Mutations in a nanobody directed at a bacterial cysteinyl-tRNA ligase anticodon binding domain-containing protein

Target sequence: MGQVLGLLPADYAELEEKGGGDLDALMQILIDIRNKLRKEKQFALADEIRDRLKQAGIELKDTPQGTEWKLV

Starting nanobody, numbered sequentially along its chain: QVQLQQSGGGLVQAGGSLRLSCAASGRTSSILTVGWFRQAPGKEREFVGGIALIINDTTYADSVRGRFTISRDDAKATVYLQMNSLKPEDTAVYYCATGRVAMTQMRSGRADIWGQGTQVTVSS

The predicted pose of the binder on its target:
Amino acid sequence: MGQVLGLLPADYAELEEKGGGDLDALMQILIDIRNKLRKEKQFALADEIRDRLKQAGIELKDTPQGTEWKLV
Amino acid sequence: QVQLQQSGGGLVQAGGSLRLSCAASGRTSSILTVGWFRQAPGKEREFVGGIALIINDTTYADSVRGRFTISRDDAKATVYLQMNSLKPEDTAVYYCATGRVAMTQMRSGRADIWGQGTQVTVSS
Repeated sequence: MGQVLGLLPADYAELEEKGGGDLDALMQILIDIRNKLRKEKQFALADEIRDRLKQAGIELKDTPQGTEWKLV
Repeated sequence: QVQLQQSGGGLVQAGGSLRLSCAASGRTSSILTVGWFRQAPGKEREFVGGIALIINDTTYADSVRGRFTISRDDAKATVYLQMNSLKPEDTAVYYCATGRVAMTQMRSGRADIWGQGTQVTVSS
């Protein structure tokens, strides 16, 4: 029926959702939620996000330059 | 792509206030995070504050917390930096920046597009 994410398949010339774009955006949102939980000192829930992501094959790495993610 | 237009700087006495604007145009729906940075002469650019748009969460550097406030007007695709209780050490060129990044990365200076900069000068 239509695109769920909105920008998909149309015209890719200048701007593009290449390789993992949708997943990358979702991960940035999850990282922001986790960061907010840590700021509010809800550490158990923030740790559960990291642990559940690892169970799903996604590893988070907190670095001085920001939180990164990768598939494992 | 996204373009940014900044406005609102100027000269102000210590204790005064200014509001900076960062207006986005183009494919603004791709923006996840907006950050404000500043660079004083002879210093490195430093993070001032930012907003993670989807969850509406703001973050500020310790040096400005309680004095600076970020707000947004989605109809105008604009983010504001309200600067109150200004001090001479707040004097700098201020930049807004946007990106498809989390706040933890924006805070370290990671952004896709930068505004042109606006001078803020706070006199004693």

All structures, and every judgment of whether a mutation strengthens, weakens or preserves binding, are computed rather than measured.

(1) When introduced into the starting binder, which is the first template, L32V and T104F are predicted to impair binding severely. In the template, CDR1 Leu32 rests against target Ala25 and Gln28, while CDR3 Thr104 touches target Asn35 and Gly66 and hydrogen-bonds to the Thr67 backbone. Phenylalanine lacks threonine's hydroxyl and may crowd this site, but the candidate cannot be placed reliably on the target.

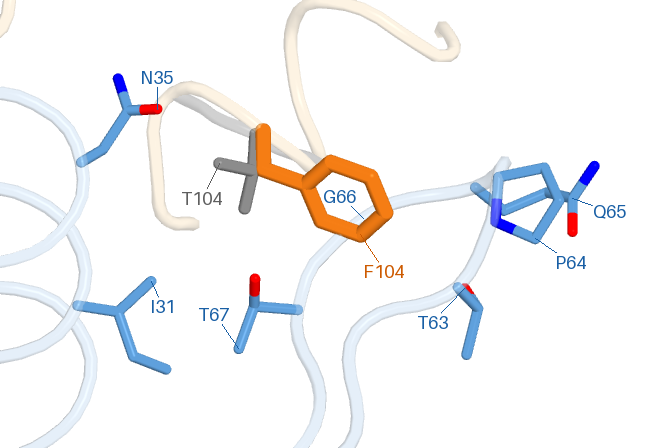
T104F overlaid on the earlier pose near target Asn35, Gly66 and Thr67, with the old side chain gray, the new one orange and target residues blue. Dashes in these pictures mark polar contacts in a single prediction; the text goes by what most predictions agree on, which may be fewer bonds.

(2) If we introduce A102P and T104D, we see tighter predicted binding. Pro102 keeps alanine's contact with target Ile31 but, having no amide hydrogen, gives up the backbone bond to Gln28. Asp104 retains the bond to the target Thr67 backbone and adds hydrogen bonds to the Asn35 and Thr67 side chains. The binder shifts, and its Thr33, Gly99 and Val101 now bond to target Gln28. A stiffer loop and a well-placed carboxylate may both contribute. This candidate becomes the template.

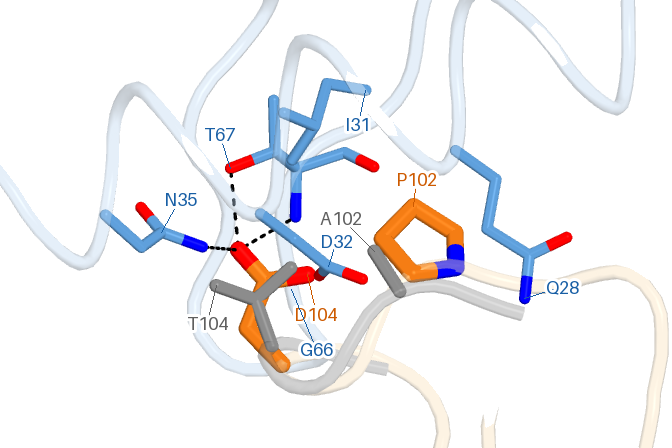
A102P and T104D beside target Gln28, Ile31, Asn35 and Thr67.

(3) Here L32F and V101Y keep predicted binding steady, and the template stays. Phe32 still meets target Ala25 and Gln28 but no longer Ile29. Tyr101 preserves valine's bond to target Gln28, although binder Gly99 loses its own. Position 101 bonds through its backbone, which may explain why a larger side chain is tolerated.

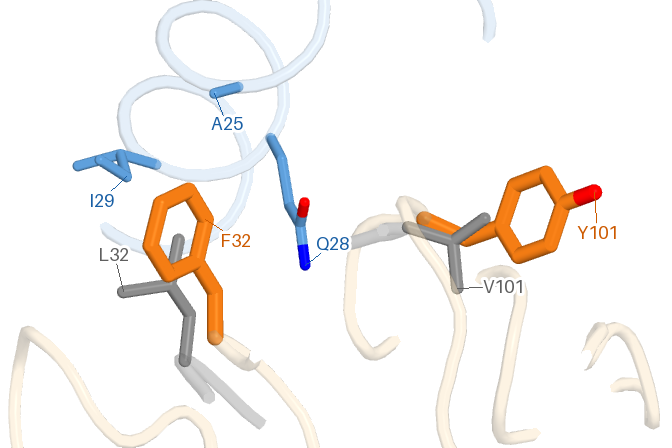
L32F and V101Y beside target Ala25, Gln28 and Ile29.

(4) Carrying L32I and I55V, the binder is expected to bind worse than the template. Ile32 keeps all of leucine's partners. In CDR2, Val55 still lies against target Asp32, Ile33 and Lys36, and adds a backbone bond to Lys36. The contacts do not explain the decline, though the shorter valine may fill its site less well.

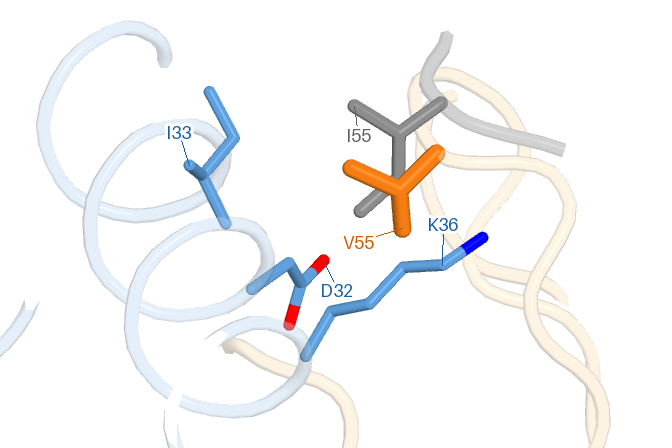
I55V beside target Asp32, Ile33 and Lys36.

(5) Relative to the template, the candidate with L32F and P102S is predicted to bind far worse. Ser102 touches target Gln28 instead of Ile31, and Phe32 trades target Gln28 and Ile29 for Pro9. The binder moves toward target Leu7 and Leu8, and its Thr33 and Gly99 lose their bonds to Gln28. Because L32F is tolerated in candidate 3, losing proline is the likelier cause.

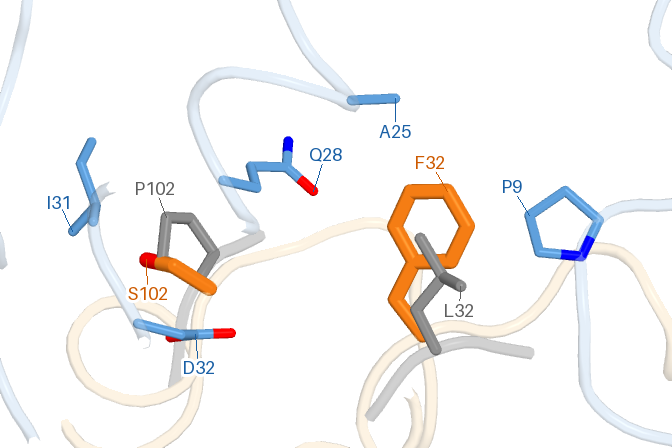
L32F and P102S near target Pro9, Gln28 and Ile31, with the old binder overlaid on the new pose.

(6) Against the template, P102A with D104G loses on predicted binding. Ala102 recovers its backbone bond to target Gln28, while binder Thr33, Gly99 and Val101 lose theirs. Gly104 has no side chain to bond with target Asn35 and Thr67, and only grazes Gln65 and Gly66. Both mutations may also make CDR3 more flexible.

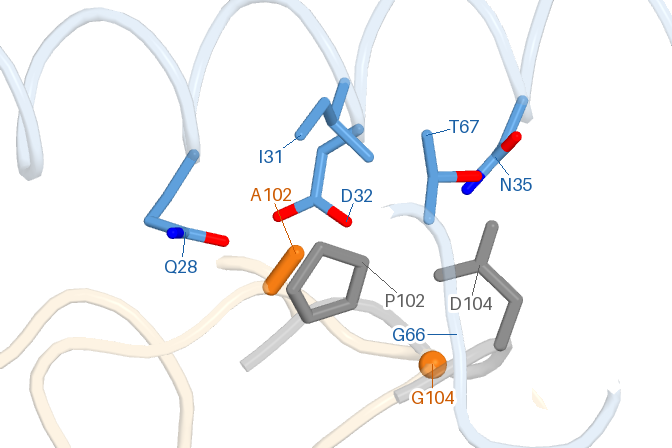
P102A and D104G beside target Gln28, Ile31, Asn35 and Thr67.

(7) When introduced into the template, V101L and D104E greatly impair modelled binding. No dependable pose emerges. Leucine could in principle keep the backbone bond from Val101 to target Gln28. Glutamate keeps the charge of Asp104, but its extra methylene may carry the carboxylate past target Asn35 and Thr67.

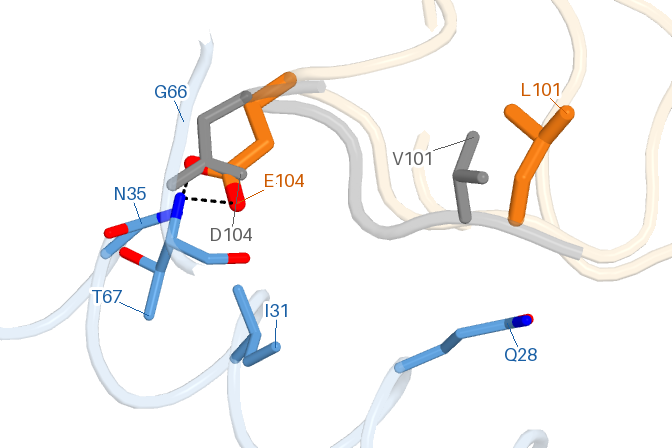
V101L and D104E beside target Gln28, Asn35 and Thr67.

(8) If we introduce L32Y and P102I, we see much looser predicted binding. In the template, Leu32 lies against target Ala25, Gln28 and Ile29, and Pro102 against target Ile31. Both replacements add bulk, and isoleucine removes proline's backbone constraint. Either could matter, but the pose is too uncertain to assign new contacts.

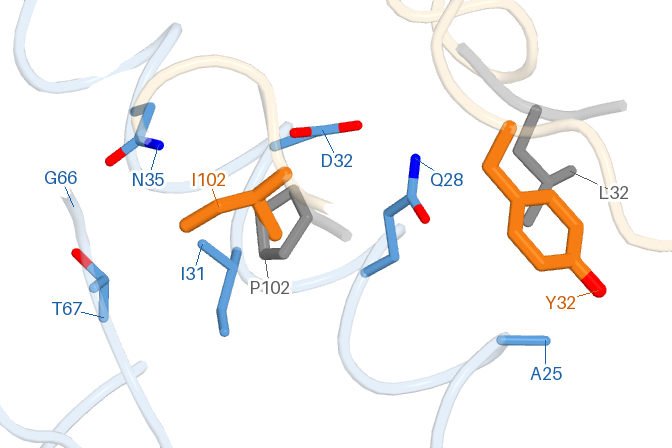
L32Y and P102I beside target Ala25, Gln28 and Ile31.

(9) Here A52Y and G99L sharply lower computed binding. The template's Ala52 touches target Asp32, and its Gly99 bonds through the backbone to target Gln28. Large side chains may not fit where such small residues sit, although the candidate gives no trustworthy pose in which to check this.

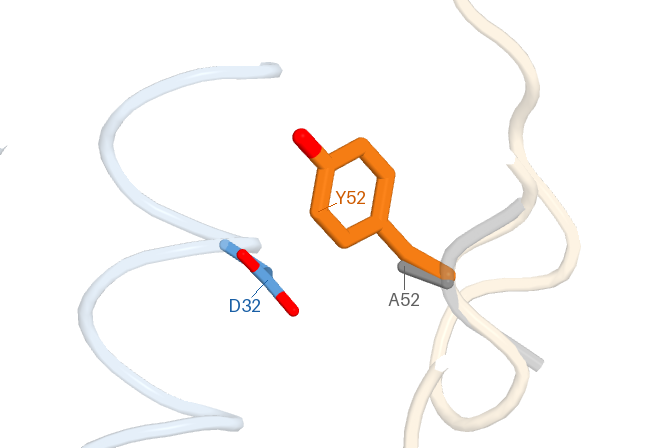
A52Y overlaid on the earlier pose beside target Asp32.

(10) Carrying S30R and S108R, the binder is predicted to bind far worse than the template. Position 30 has no stable target contact before or after. Arg108 stays against target Gln65, but its hydrogen bond goes to the Pro64 backbone, where serine's goes to that of Gln65. This small rearrangement does not account for so large a loss.

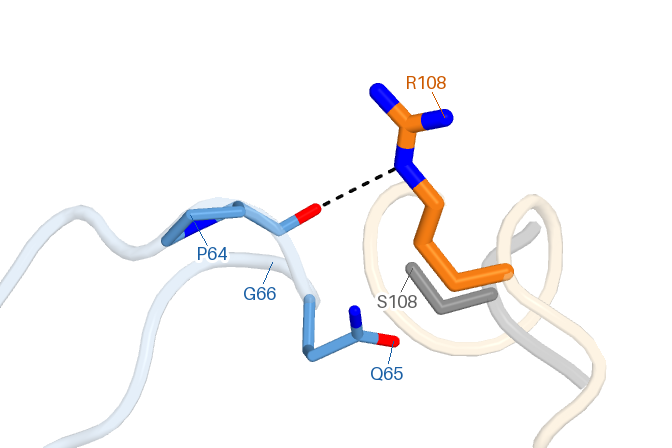
S108R beside target Pro64, Gln65 and Gly66.

(11) Relative to the template, the candidate with R100K and S108G is expected to bind worse. Lys100 loses arginine's bond to the target Gly21 backbone and only brushes Gln28. Gly108 loses serine's bond to the target Gln65 backbone. Each mutation removes a polar link, so either may contribute.

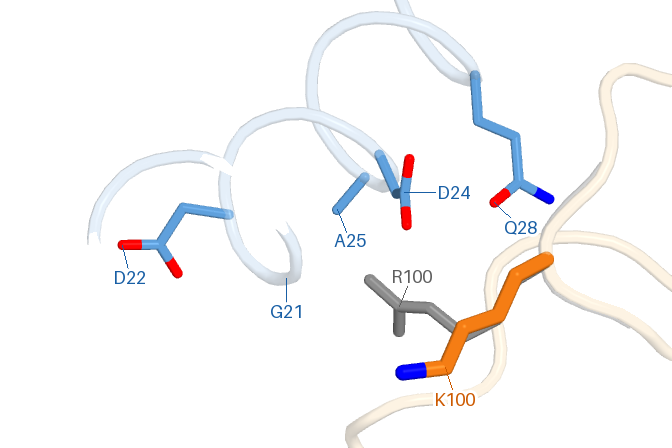
R100K near target Gly21, Asp22, Asp24 and Gln28.

(12) Against the template, I54L with P102R loses on modelled binding. Leu54 keeps the contact with target Ile29. Arg102 reaches beyond target Ile31 to touch Asp32 and bond with Gln28 and the Thr67 backbone. Binder Asp57 gains a salt bridge to target Lys36 but nears the like-charged Glu40, while CDR1 loses contacts with target Ala25, Gln28 and Ile29. Accommodating arginine may cost more than its new bonds return.

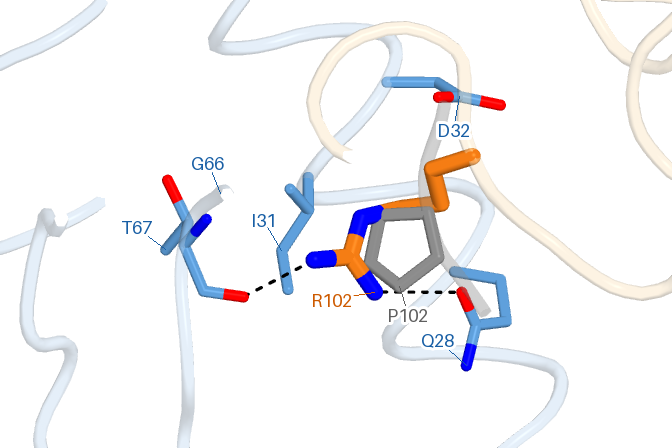
P102R beside target Gln28, Ile31, Asp32 and Thr67.

(13) When introduced into the template, I55L and P102S are predicted to impair binding severely, leaving no reliable pose. Leucine changes the branching of a side chain that sits against target Asp32, Ile33 and Lys36. Serine replaces the proline ring next to target Ile31. P102S also accompanies a large loss in candidate 5, which casts suspicion on it without isolating it.

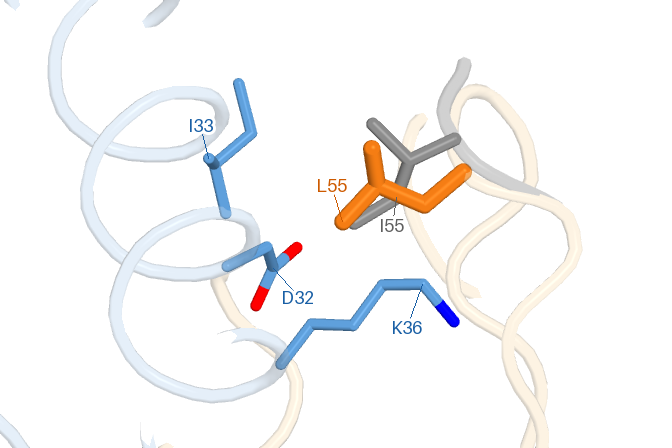
I55L beside target Asp32, Ile33 and Lys36.

(14) If we introduce T58E and P102V, we see looser predicted binding. Glu58 keeps the backbone bond to target Lys39, and Val102 touches target Gln28 as well as Ile31. Binder Asp57 and Arg110 gain salt bridges to target Lys36 and Glu68, respectively. These gains leave the result unexplained, though the loss of proline's rigidity is one possibility.

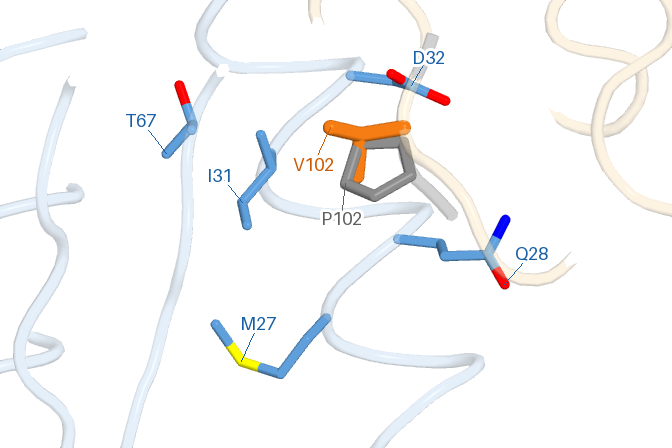
P102V beside target Gln28, Ile31 and Asp32.

(15) Here D104Q and Q105F greatly lower computed binding, and the binder's placement becomes uncertain. In the template, both residues lie against target Gly66 and bond to the Thr67 backbone. Gln104 is longer than aspartate and uncharged, and the Phe105 side chain cannot make such a bond, so the polar fit to this loop is plausibly disrupted.

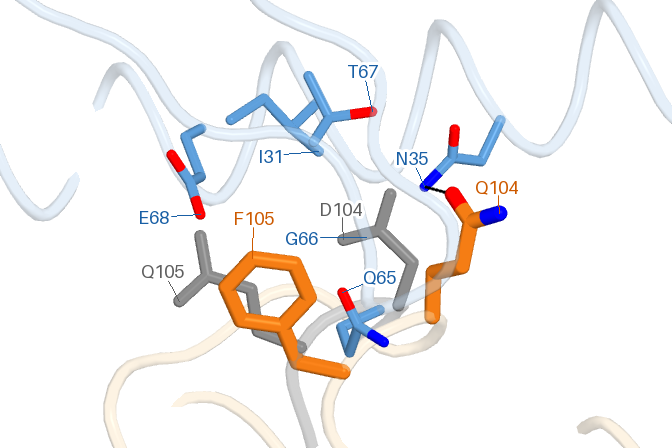
D104Q and Q105F beside target Asn35, Gly66 and Thr67.

(16) Carrying L32A and V101N, the binder is predicted to bind far better than the template. Ala32 gives up target Ala25 and Ile29 and keeps Gln28, which Asn101 now only skims. Binder Thr33 and Gly99 also lose their bonds to Gln28, and Arg100 its bond to target Gly21. In exchange, Pro102 settles against target Gln28 and Asp57 forms a salt bridge with target Lys36. The contacts do not readily explain so large a gain, though less bulk at position 32 may let the loops seat better. This candidate becomes the template.

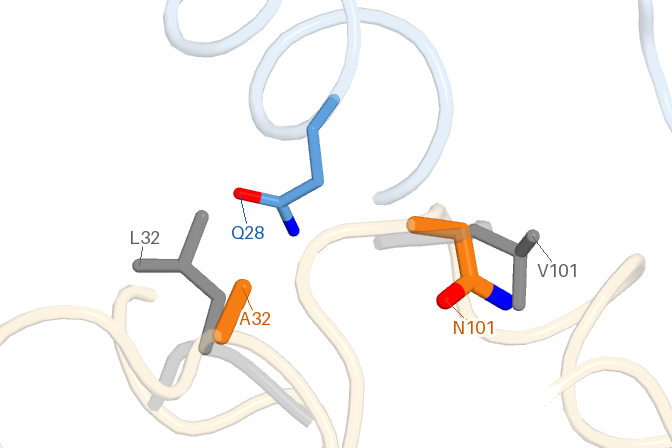
L32A and V101N beside target Gln28, with the old binder overlaid on the new pose.

(17) Relative to the new template, the candidate with I54V and R100L is expected to bind worse. Val54 still meets target Ile29, and Leu100, like the arginine it replaces, scarcely reaches target Gln28. The binder shifts, however, and its Asp57 loses the salt bridge to target Lys36, suggesting an indirect effect.

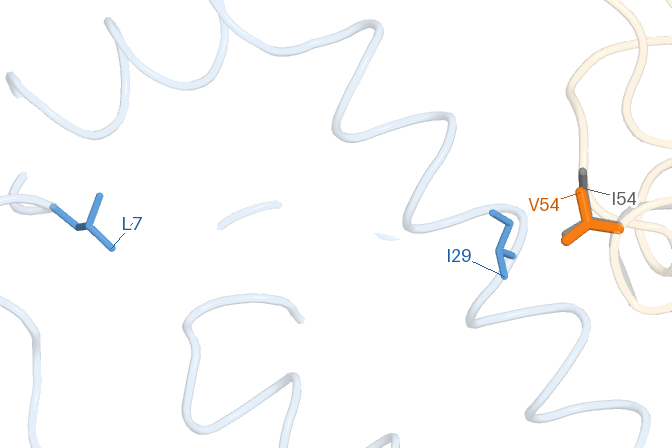
I54V beside target Leu7 and Ile29.

(18) Against the template, I54Y with M103I loses on predicted binding. Tyr54 touches target Gln28 in addition to Ile29, and Ile103 keeps the backbone bond to target Asp32. Binder Asn101 gains a backbone bond to target Gln28 and Asp104 rests against target Asn35, but Thr59 loses its bond to target Lys39. That loss may contribute, although the contacts give no clear cause.

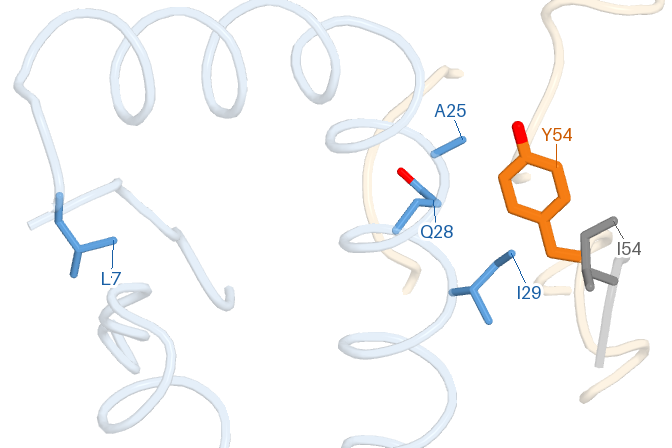
I54Y beside target Leu7, Ala25, Gln28 and Ile29.

(19) When introduced into the template, T58R and N101D greatly impair modelled binding. Arg58 retains the backbone bond to target Lys39, and Asp101 remains at the fringe of target Gln28, but binder Asp57 loses its salt bridge to target Lys36. The new charges may be poorly placed, particularly an arginine on the segment facing the target's lysines.

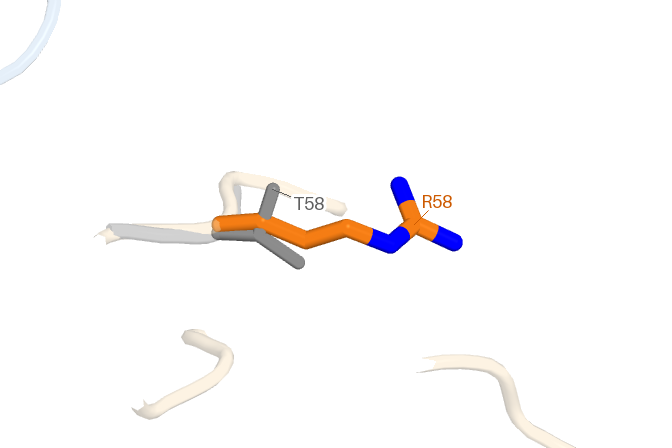
T58R, with no target residue close enough to be drawn.

The best design overall is candidate 16, which carries L32A, V101N, A102P and T104D and is predicted to bind far better than the starting nanobody.

Final sequence: QVQLQQSGGGLVQAGGSLRLSCAASGRTSSIATVGWFRQAPGKEREFVGGIALIINDTTYADSVRGRFTISRDDAKATVYLQMNSLKPEDTAVYYCATGRNPMDQMRSGRADIWGQGTQVTVSS

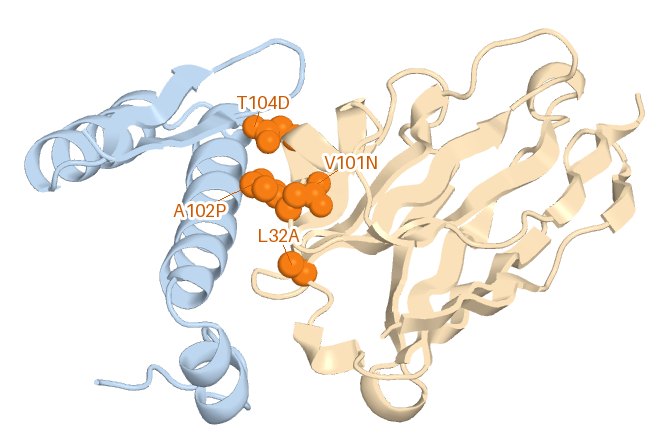
The final complex, with the target pale blue, the binder pale orange and the side chains that differ from the start shown as orange spheres.

The predictions favor a binder that engages both the target helix from Gln28 to Lys39 and the target segment from Gln65 to Thr67. In CDR3, they favor a compact, rigid proline at 102 against target Gln28 and Ile31, together with a short carboxylate at 104 linking target Asn35 and Thr67. Binder Gln105 and Ser108 supply polar side chains for the target backbone, and Met103 bonds through its own backbone to target Asp32.

In CDR2, the favored residues are a small Ala52 against target Asp32, isoleucines at 54 and 55 against target Ile29 and Ile33, and an acidic Asp57 paired with target Lys36 and Lys39. Binder Thr58 and Thr59 also bond to that Lys39, and CDR1 Arg27 pairs with target Glu14. A small alanine at binder position 32 and a neutral, polar asparagine at 101 are favored as a pair.

The predictions argue against replacing binder Pro102 or Asp104, reshaping the CDR2 isoleucines, enlarging positions 52 and 99, placing a charge at 58, or exchanging Arg100 or Ser108. Because mutations come in pairs, each of these preferences is an inference, best supported at 102 and 104. Additional contacts alone are a poor guide to better predicted binding at this site.